The target is an HTH cro/C1-type domain-containing protein from Bacillota.

Target sequence: MTRLDFINKASEKLKLIRIENQFTQDKMADILGISKKTLVQIEKGRSTLSWAGSVTLCTIFRNSEILEMTFGGDPQDIILSLAFTDYERKEKTMGGKVWWINIKWTDEFRIQQNIVSEHYRILDGQDRRICSSFDYGFIKTRLQELSDDCGV

Starting binder sequence: DRRARRIRDALLLEAVEAVKSGEIEAMERALEAAREFKRQIGEDSEYYAEMENQAEYLERRIKEARQ

All structures and binding effects described here are computed estimates that only experiments could confirm.

## Mutant 1

The edits are L12F, I41L and Q54A. Binder Leu12, in helix 1, lies against target Lys13, Ile66 and Met69, while binder Ile41 (loop) and Gln54 (helix 3) make no lasting contact. The mutant is expected to enhance affinity greatly and becomes the baseline, the design that receives subsequent edits.

Phe12 keeps leucine's partners and adds target Leu16, Ala54 grazes target Met69, and binder Asn53 gains a hydrogen bond to that methionine's backbone. The larger ring probably fills this hydrophobic patch better, although its effect is not isolated.

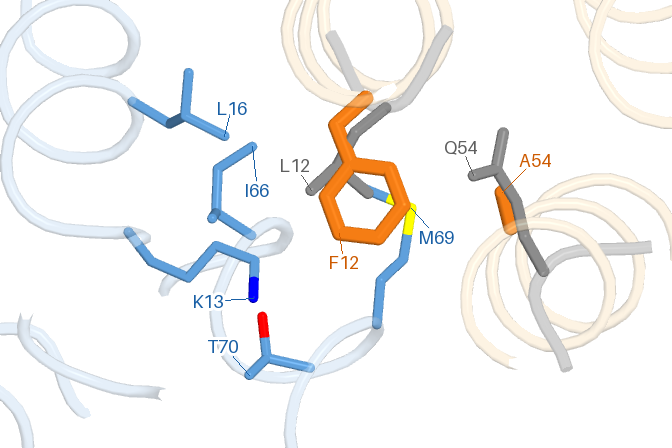
L12F and Q54A, with old side chains in gray, new ones in orange, and target Lys13, Leu16, Ile66 and Met69 in blue. In every panel, a dashed line is a polar contact in that particular model; the discussion ignores those that don't recur across predictions.

## Mutant 2

F12Y, L13M and A54M alter the binder's new ring, its neighbor Leu13 (against target Leu16 and Ile19) and Ala54 (beside target Met69). Together they are expected to reduce affinity sharply.

Tyr12 retains the ring's contacts and Met13 adds target Glu20. Met54 settles against target Met69, while binder Asn53 loses its hold there. Crowding by Met54, or a polar hydroxyl on a nonpolar patch, could be responsible.

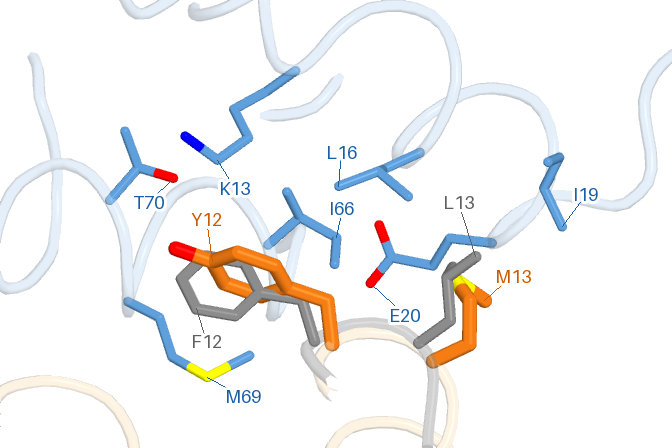
F12Y and L13M beside target Leu16, Ile19, Glu20 and Met69.

## Mutant 3

R8E, D9A and R61A replace binder Arg8 (salt-bridged to target Glu12), Asp9 (against target Leu16) and, in helix 3, Arg61 (salt-bridged to target Glu65). The set is expected to hurt badly.

Glu8 pairs with target Lys13 instead, Ala9 keeps the leucine contact, and Ala61 disengages. The new salt bridge may not make up for those surrendered.

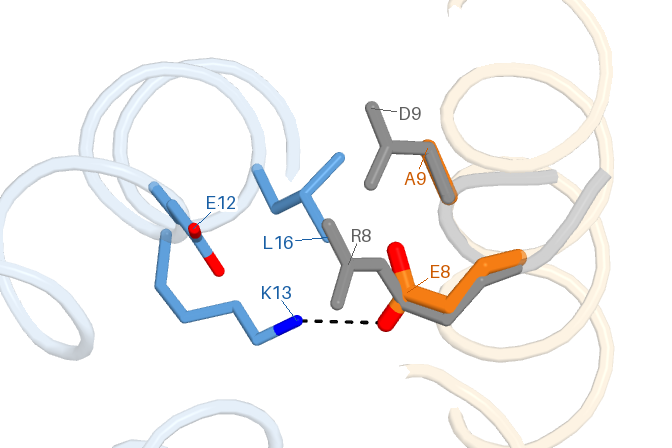
R8E and D9A near target Glu12, Lys13 and Leu16.

## Mutant 4

F12L returns leucine to the hydrophobic patch, while R6E and E64K reverse binder charges that have no stable target partner. These edits are expected to reduce affinity substantially.

Leu12 misses target Ile66, and binder Asn53 no longer rests against target Met69. As the other edits lie outside the contact surface, loss of the ring is the likeliest cause, though longer-range charge effects remain possible.

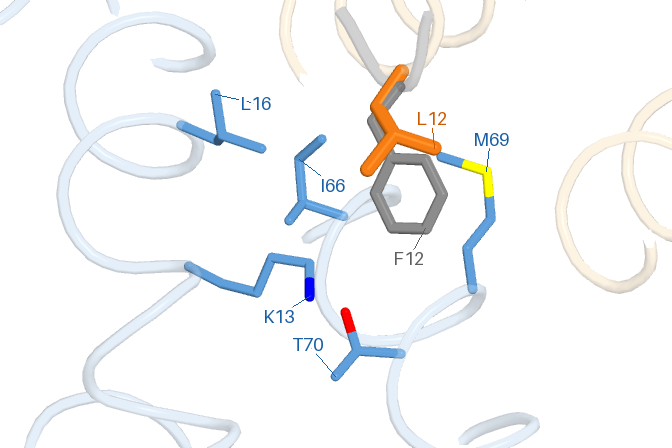
F12L among target Lys13, Leu16, Ile66 and Met69.

## Mutant 5

F12M at the patch accompanies N53V and Y57N in helix 3. Besides its hydrogen bond, binder Asn53 touches target Met69, Trp99 and Val116. Binder Tyr57 hydrogen-bonds to target Glu65 and covers Glu68, Met69 and Trp99. The combination is expected to hurt considerably.

Met12 loses target Lys13 and Leu16, Val53 cannot form the hydrogen bond, and Asn57 keeps its own but loses target Glu68. Thinner packing along both helices is a plausible explanation.

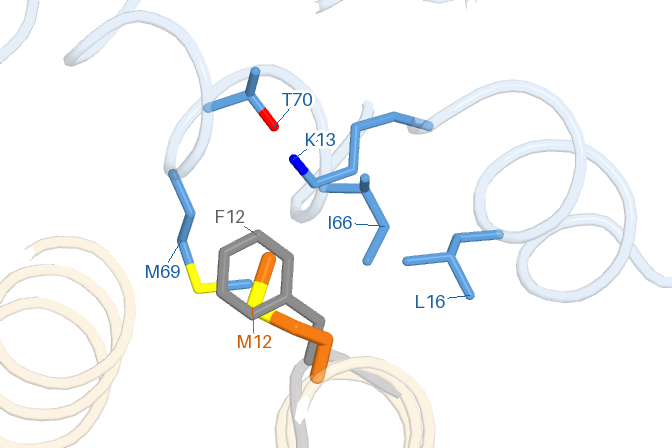
F12M with target Lys13, Leu16, Ile66 and Met69.

## Mutant 6

R8Y, D9F and N53I put bulky, largely nonpolar side chains where the binder meets target Glu12, Leu16 and Met69, respectively. They are expected to reduce affinity greatly.

The binder cannot be placed reliably, so its new contacts are unknown. Chemistry suggests a reason: tyrosine cannot supply Arg8's salt bridge, nor isoleucine Asn53's hydrogen bond.

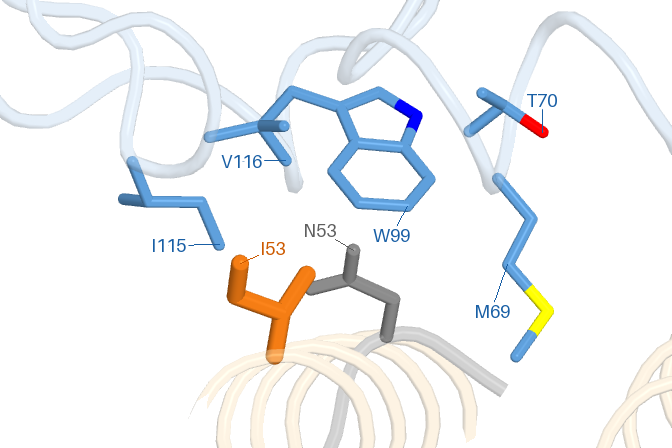
N53I near target Met69, Trp99 and Val116.

## Mutant 7

R8N and D9E change the binder residues facing target Glu12 and Leu16, and Y57V removes the ring spanning target Glu65, Glu68, Met69 and Trp99. This mutant is expected to hurt severely.

No dependable binding geometry emerges. Losing a charge on one helix and a long side chain on the other may leave too little to anchor it.

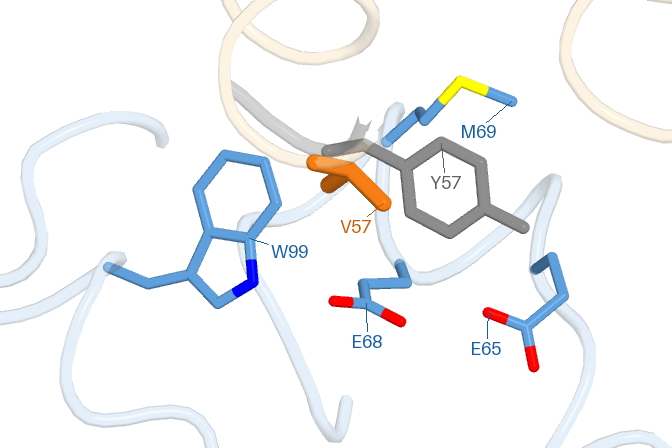
Y57V, overlaid on the baseline's pose, with target Glu65, Glu68, Met69 and Trp99.

## Mutant 8

F12E puts a charge at the hydrophobic patch. K20R changes binder Lys20, hydrogen-bonded to the backbone of target Glu20, and R60K changes binder Arg60, which pairs with target Glu68 and touches Val98. The edits are expected to reduce affinity steeply.

Both conservative swaps preserve those interactions. Binder Glu12 forms a salt bridge with target Lys13 but leaves Ile66 and Met69, suggesting that an ion pair is a poor substitute for nonpolar burial here.

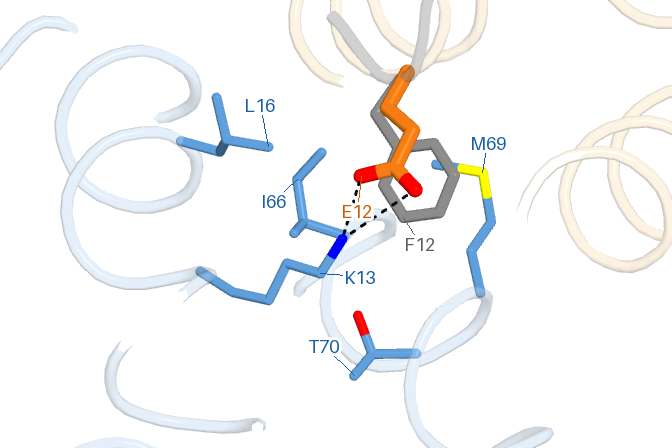
F12E beside target Lys13, Leu16, Ile66 and Met69.

## Mutant 9

F12Y, L13R and A15S all fall in helix 1, where Phe12 occupies the patch, Leu13 meets target Leu16 and Ile19, and Ala15 meets target Met69. They are expected to hurt greatly.

Tyr12 and Arg13 keep the same partners, Ser15 only brushes the methionine, and binder Tyr57 loses target Glu68. These modest shifts hardly explain so large a drop, which may reflect the cost of burying polar groups.

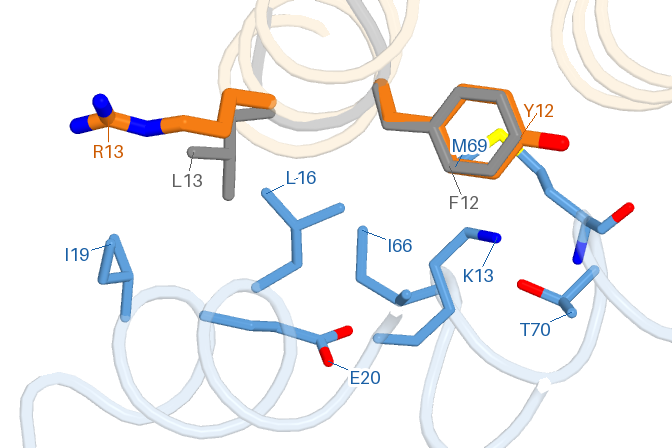
F12Y and L13R with target Leu16, Ile19, Ile66 and Met69.

## Mutant 10

L13A trims the binder side chain on target Leu16 and Ile19, Y57W enlarges the ring by target Met69 and Trp99, and R61K alters the partner of target Glu65. The set is expected to reduce affinity drastically.

The modelled placement is too uncertain to assign contacts. A gap at position 13 or excess bulk at 57 could contribute.

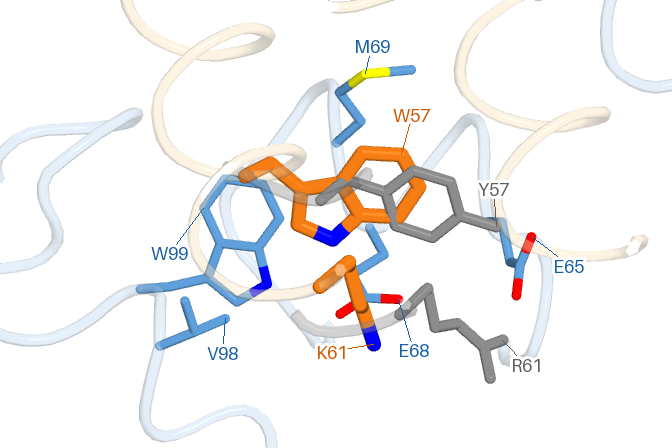
Y57W and R61K near target Glu65, Glu68, Met69 and Trp99.

## Mutant 11

F12M and L13V change the binder's hydrophobic pair over target Leu16, and R60H replaces the arginine paired with target Glu68. This is expected to hurt substantially.

Met12 loses target Lys13 and Ile66, Val13 scarcely reaches target Leu16, and His60 touches target Val98 without the salt bridge. Binder Asn53 also releases target Met69. The penalty is probably spread over several sites.

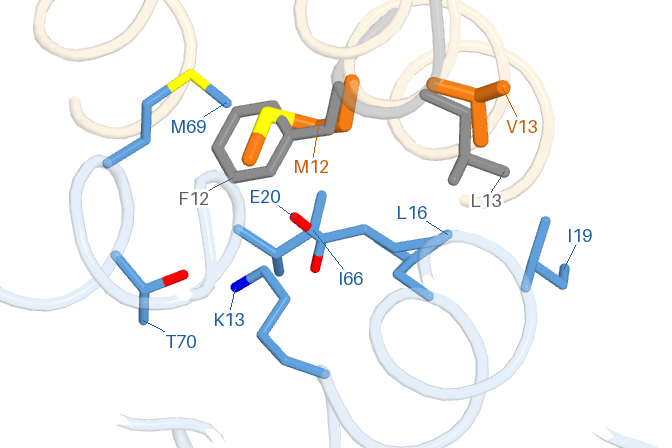
F12M and L13V with target Lys13, Leu16, Ile19 and Ile66.

## Mutant 12

R8H, V16L and N53V affect binder Arg8 (paired with target Glu12), Val16 (against target Glu20 and Ile66) and Asn53 (bonded to target Met69). They are expected to reduce affinity markedly.

The salt bridge and hydrogen bond both disappear. Binder Leu16 adds target Glu65, but binder Phe12 slips off target Ile66. The extra bulk apparently fails to compensate for the lost polar anchors.

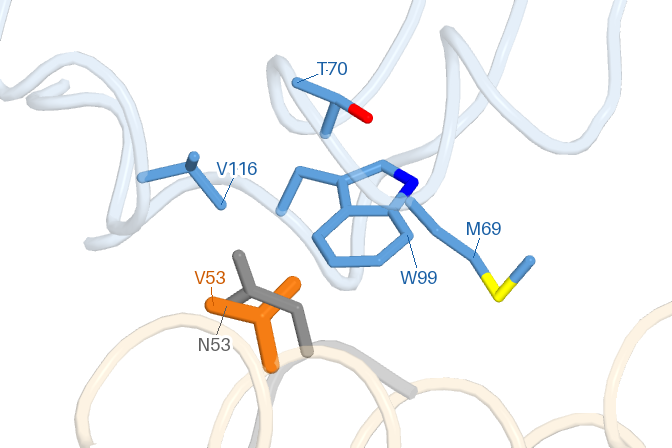
N53V beside target Met69, Trp99 and Val116.

## Mutant 13

A49Q, E56H and Y57L all lie in helix 3. Binder Ala49 has no regular partner, Glu56 touches target Val98 and Trp99, and Tyr57 spans target Glu65, Glu68, Met69 and Trp99. The mutant is expected to enhance affinity, and all three edits join the baseline.

Gln49 skims target Ile115, while His56 reaches it and hydrogen-bonds to the backbone of target Val98. Leu57 gives up tyrosine's hydrogen bond and its contact with target Trp99, but binder Arg61 gains a salt bridge to target Glu68. Helix 3 may sit better as a whole, though no single edit can be credited.

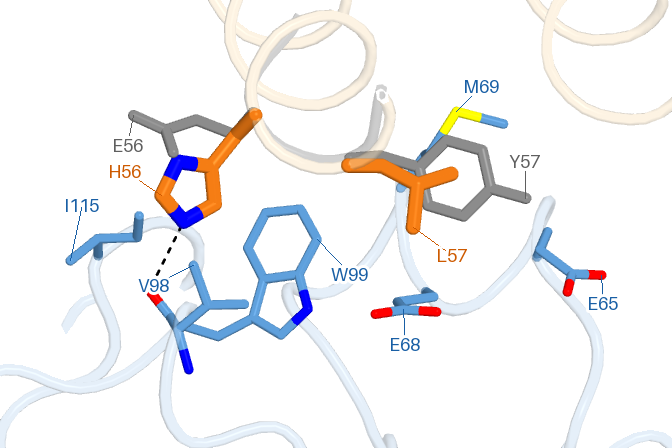
Y57L and E56H with target Glu65, Glu68, Val98, Trp99 and Ile115.

## Mutant 14

R5K and R8E replace the helix 1 arginines at target Glu12, and V16N replaces the valine against target Glu20 and Ile66. Relative to the new baseline, they are expected to hurt greatly.

Lys5 makes only marginal contact, Glu8 switches to target Lys13, and Asn16 keeps valine's neighbors. Leaving target Glu12 unpaired and placing an amide against isoleucine are both plausible costs.

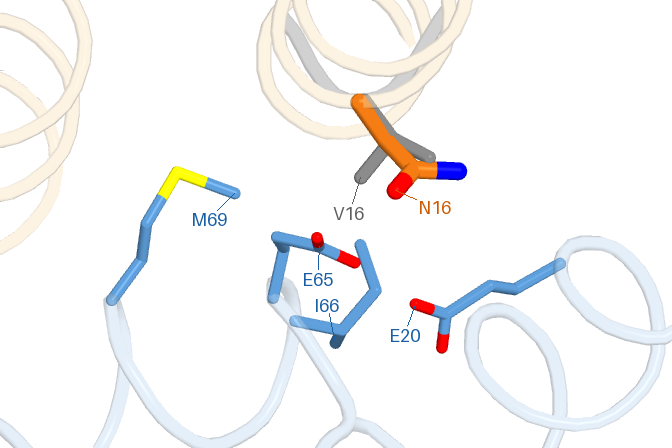
V16N near target Glu20, Glu65, Ile66 and Met69.

## Mutant 15

D9E lengthens the binder side chain on target Leu16, while Q49K and A54L alter light contacts with target Ile115 and Met69, respectively. The edits are expected to reduce affinity sharply.

Without a trustworthy model of the complex, contacts offer no explanation. Leucine at position 54 might crowd the interface, as suspected for methionine.

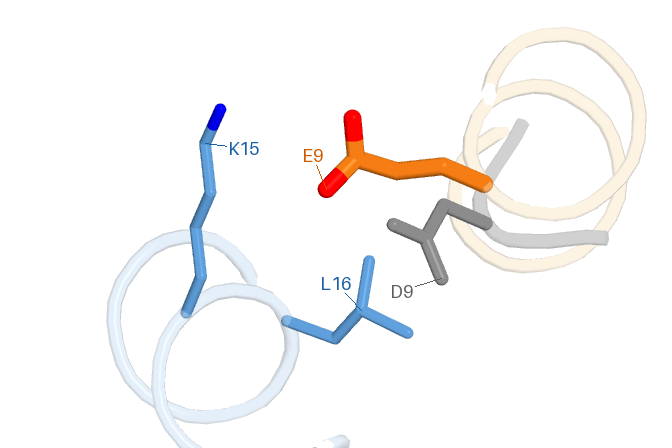
D9E beside target Lys15 and Leu16.

## Mutant 16

Q49V, H56L and R61H replace binder Gln49 (near target Ile115), His56 (bonded to target Val98) and Arg61 (paired with target Glu65 and Glu68). Affinity is expected to stay essentially unchanged, and the baseline is retained.

Val49 and His61 make no lasting contact, and Leu56 touches only target Trp99. The lost hydrogen bond and salt bridges therefore seem dispensable, unless these edits offset one another.

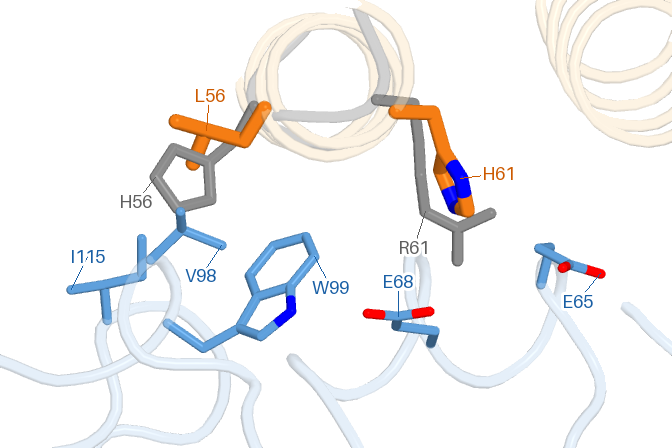
H56L and R61H with target Glu65, Glu68, Val98 and Trp99.

## Mutant 17

R8L removes the charge facing target Glu12, L57V shortens the side chain on target Glu65, Glu68 and Met69, and R61K alters the arginine bridging the latter two glutamates. The set is expected to hurt severely.

Leu8 merely grazes target Lys13, Val57 trades target Glu65 for Trp99, and Lys61 pairs only with target Glu65. Although binder Arg5 takes over the bridge to target Glu12, losing Arg8 and shortening position 57 seem the likelier causes, given the earlier tolerance at 61.

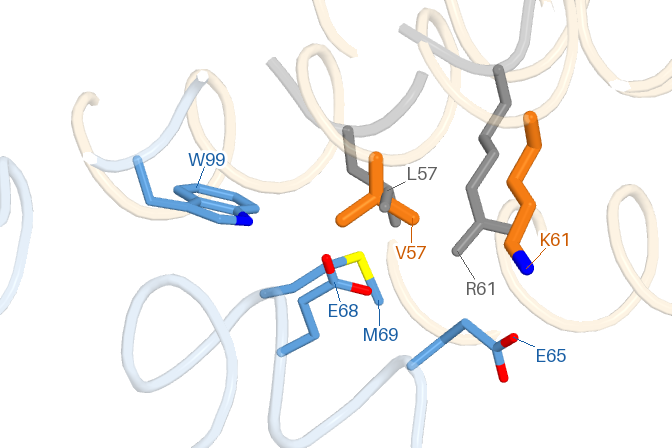
L57V and R61K near target Glu65, Glu68, Met69 and Trp99.

## Mutant 18

F12R, A54G and H56R replace the binder's ring on the hydrophobic patch, its alanine beside target Met69 and its histidine at target Val98. They are expected to reduce affinity greatly.

The binder's position is left unresolved. Arginine probably suits the nonpolar patch poorly, and glycine may loosen helix 3.

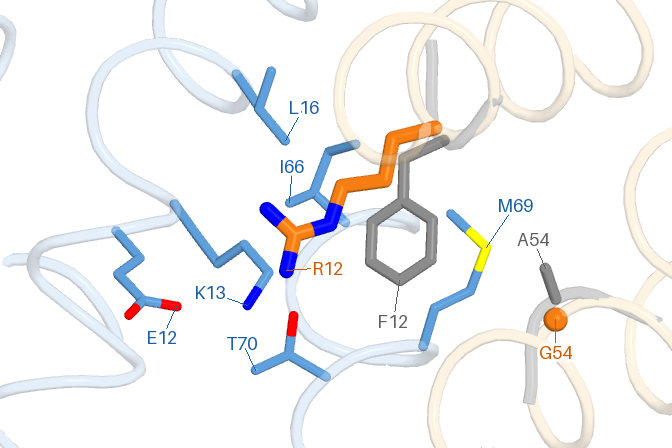
F12R and A54G, overlaid on the baseline's pose, with target Lys13, Leu16, Ile66 and Met69.

## Final design

Mutant 13 is the best overall. It carries L12F, I41L, A49Q, Q54A, E56H and Y57L, which together are expected to enhance affinity greatly over the start, and its interface is modelled with confidence.

Final sequence: DRRARRIRDALFLEAVEAVKSGEIEAMERALEAAREFKRQLGEDSEYYQEMENAAHLLERRIKEARQ

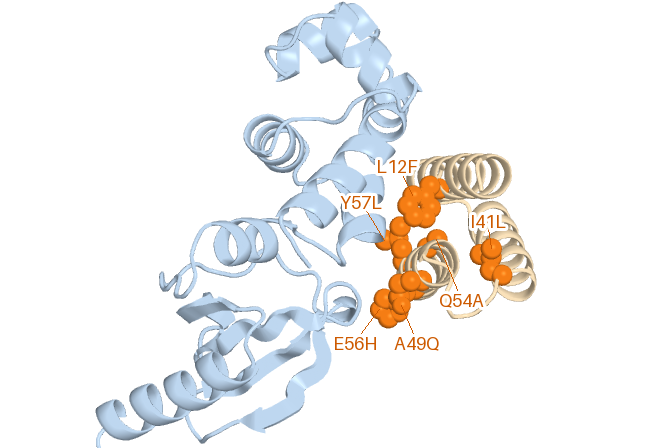
The final complex, with the target in pale blue, the binder in pale orange and side chains that differ from the start as orange spheres.

## What the predictions favor

Because edits come in groups, preferences at single positions are inferences. The clearest is for phenylalanine at binder position 12, covering target Lys13, Leu16, Ile66 and Met69, with support from the binder's nonpolar Leu13, Ala15 and Val16. Around this core, the predictions favor binder Arg8 paired with target Glu12, binder Asn53 bonded to the backbone of target Met69, alanine at 54, and leucine at 57, where tyrosine is also workable. Binder positions 49, 56 and 61 appear more permissive.

The predictions argue against polar or charged groups at binder positions 12, 13, 15 and 16, and against replacing Arg8 or Asn53. They also disfavor bulky residues or glycine at 54, and valine, asparagine or tryptophan at 57.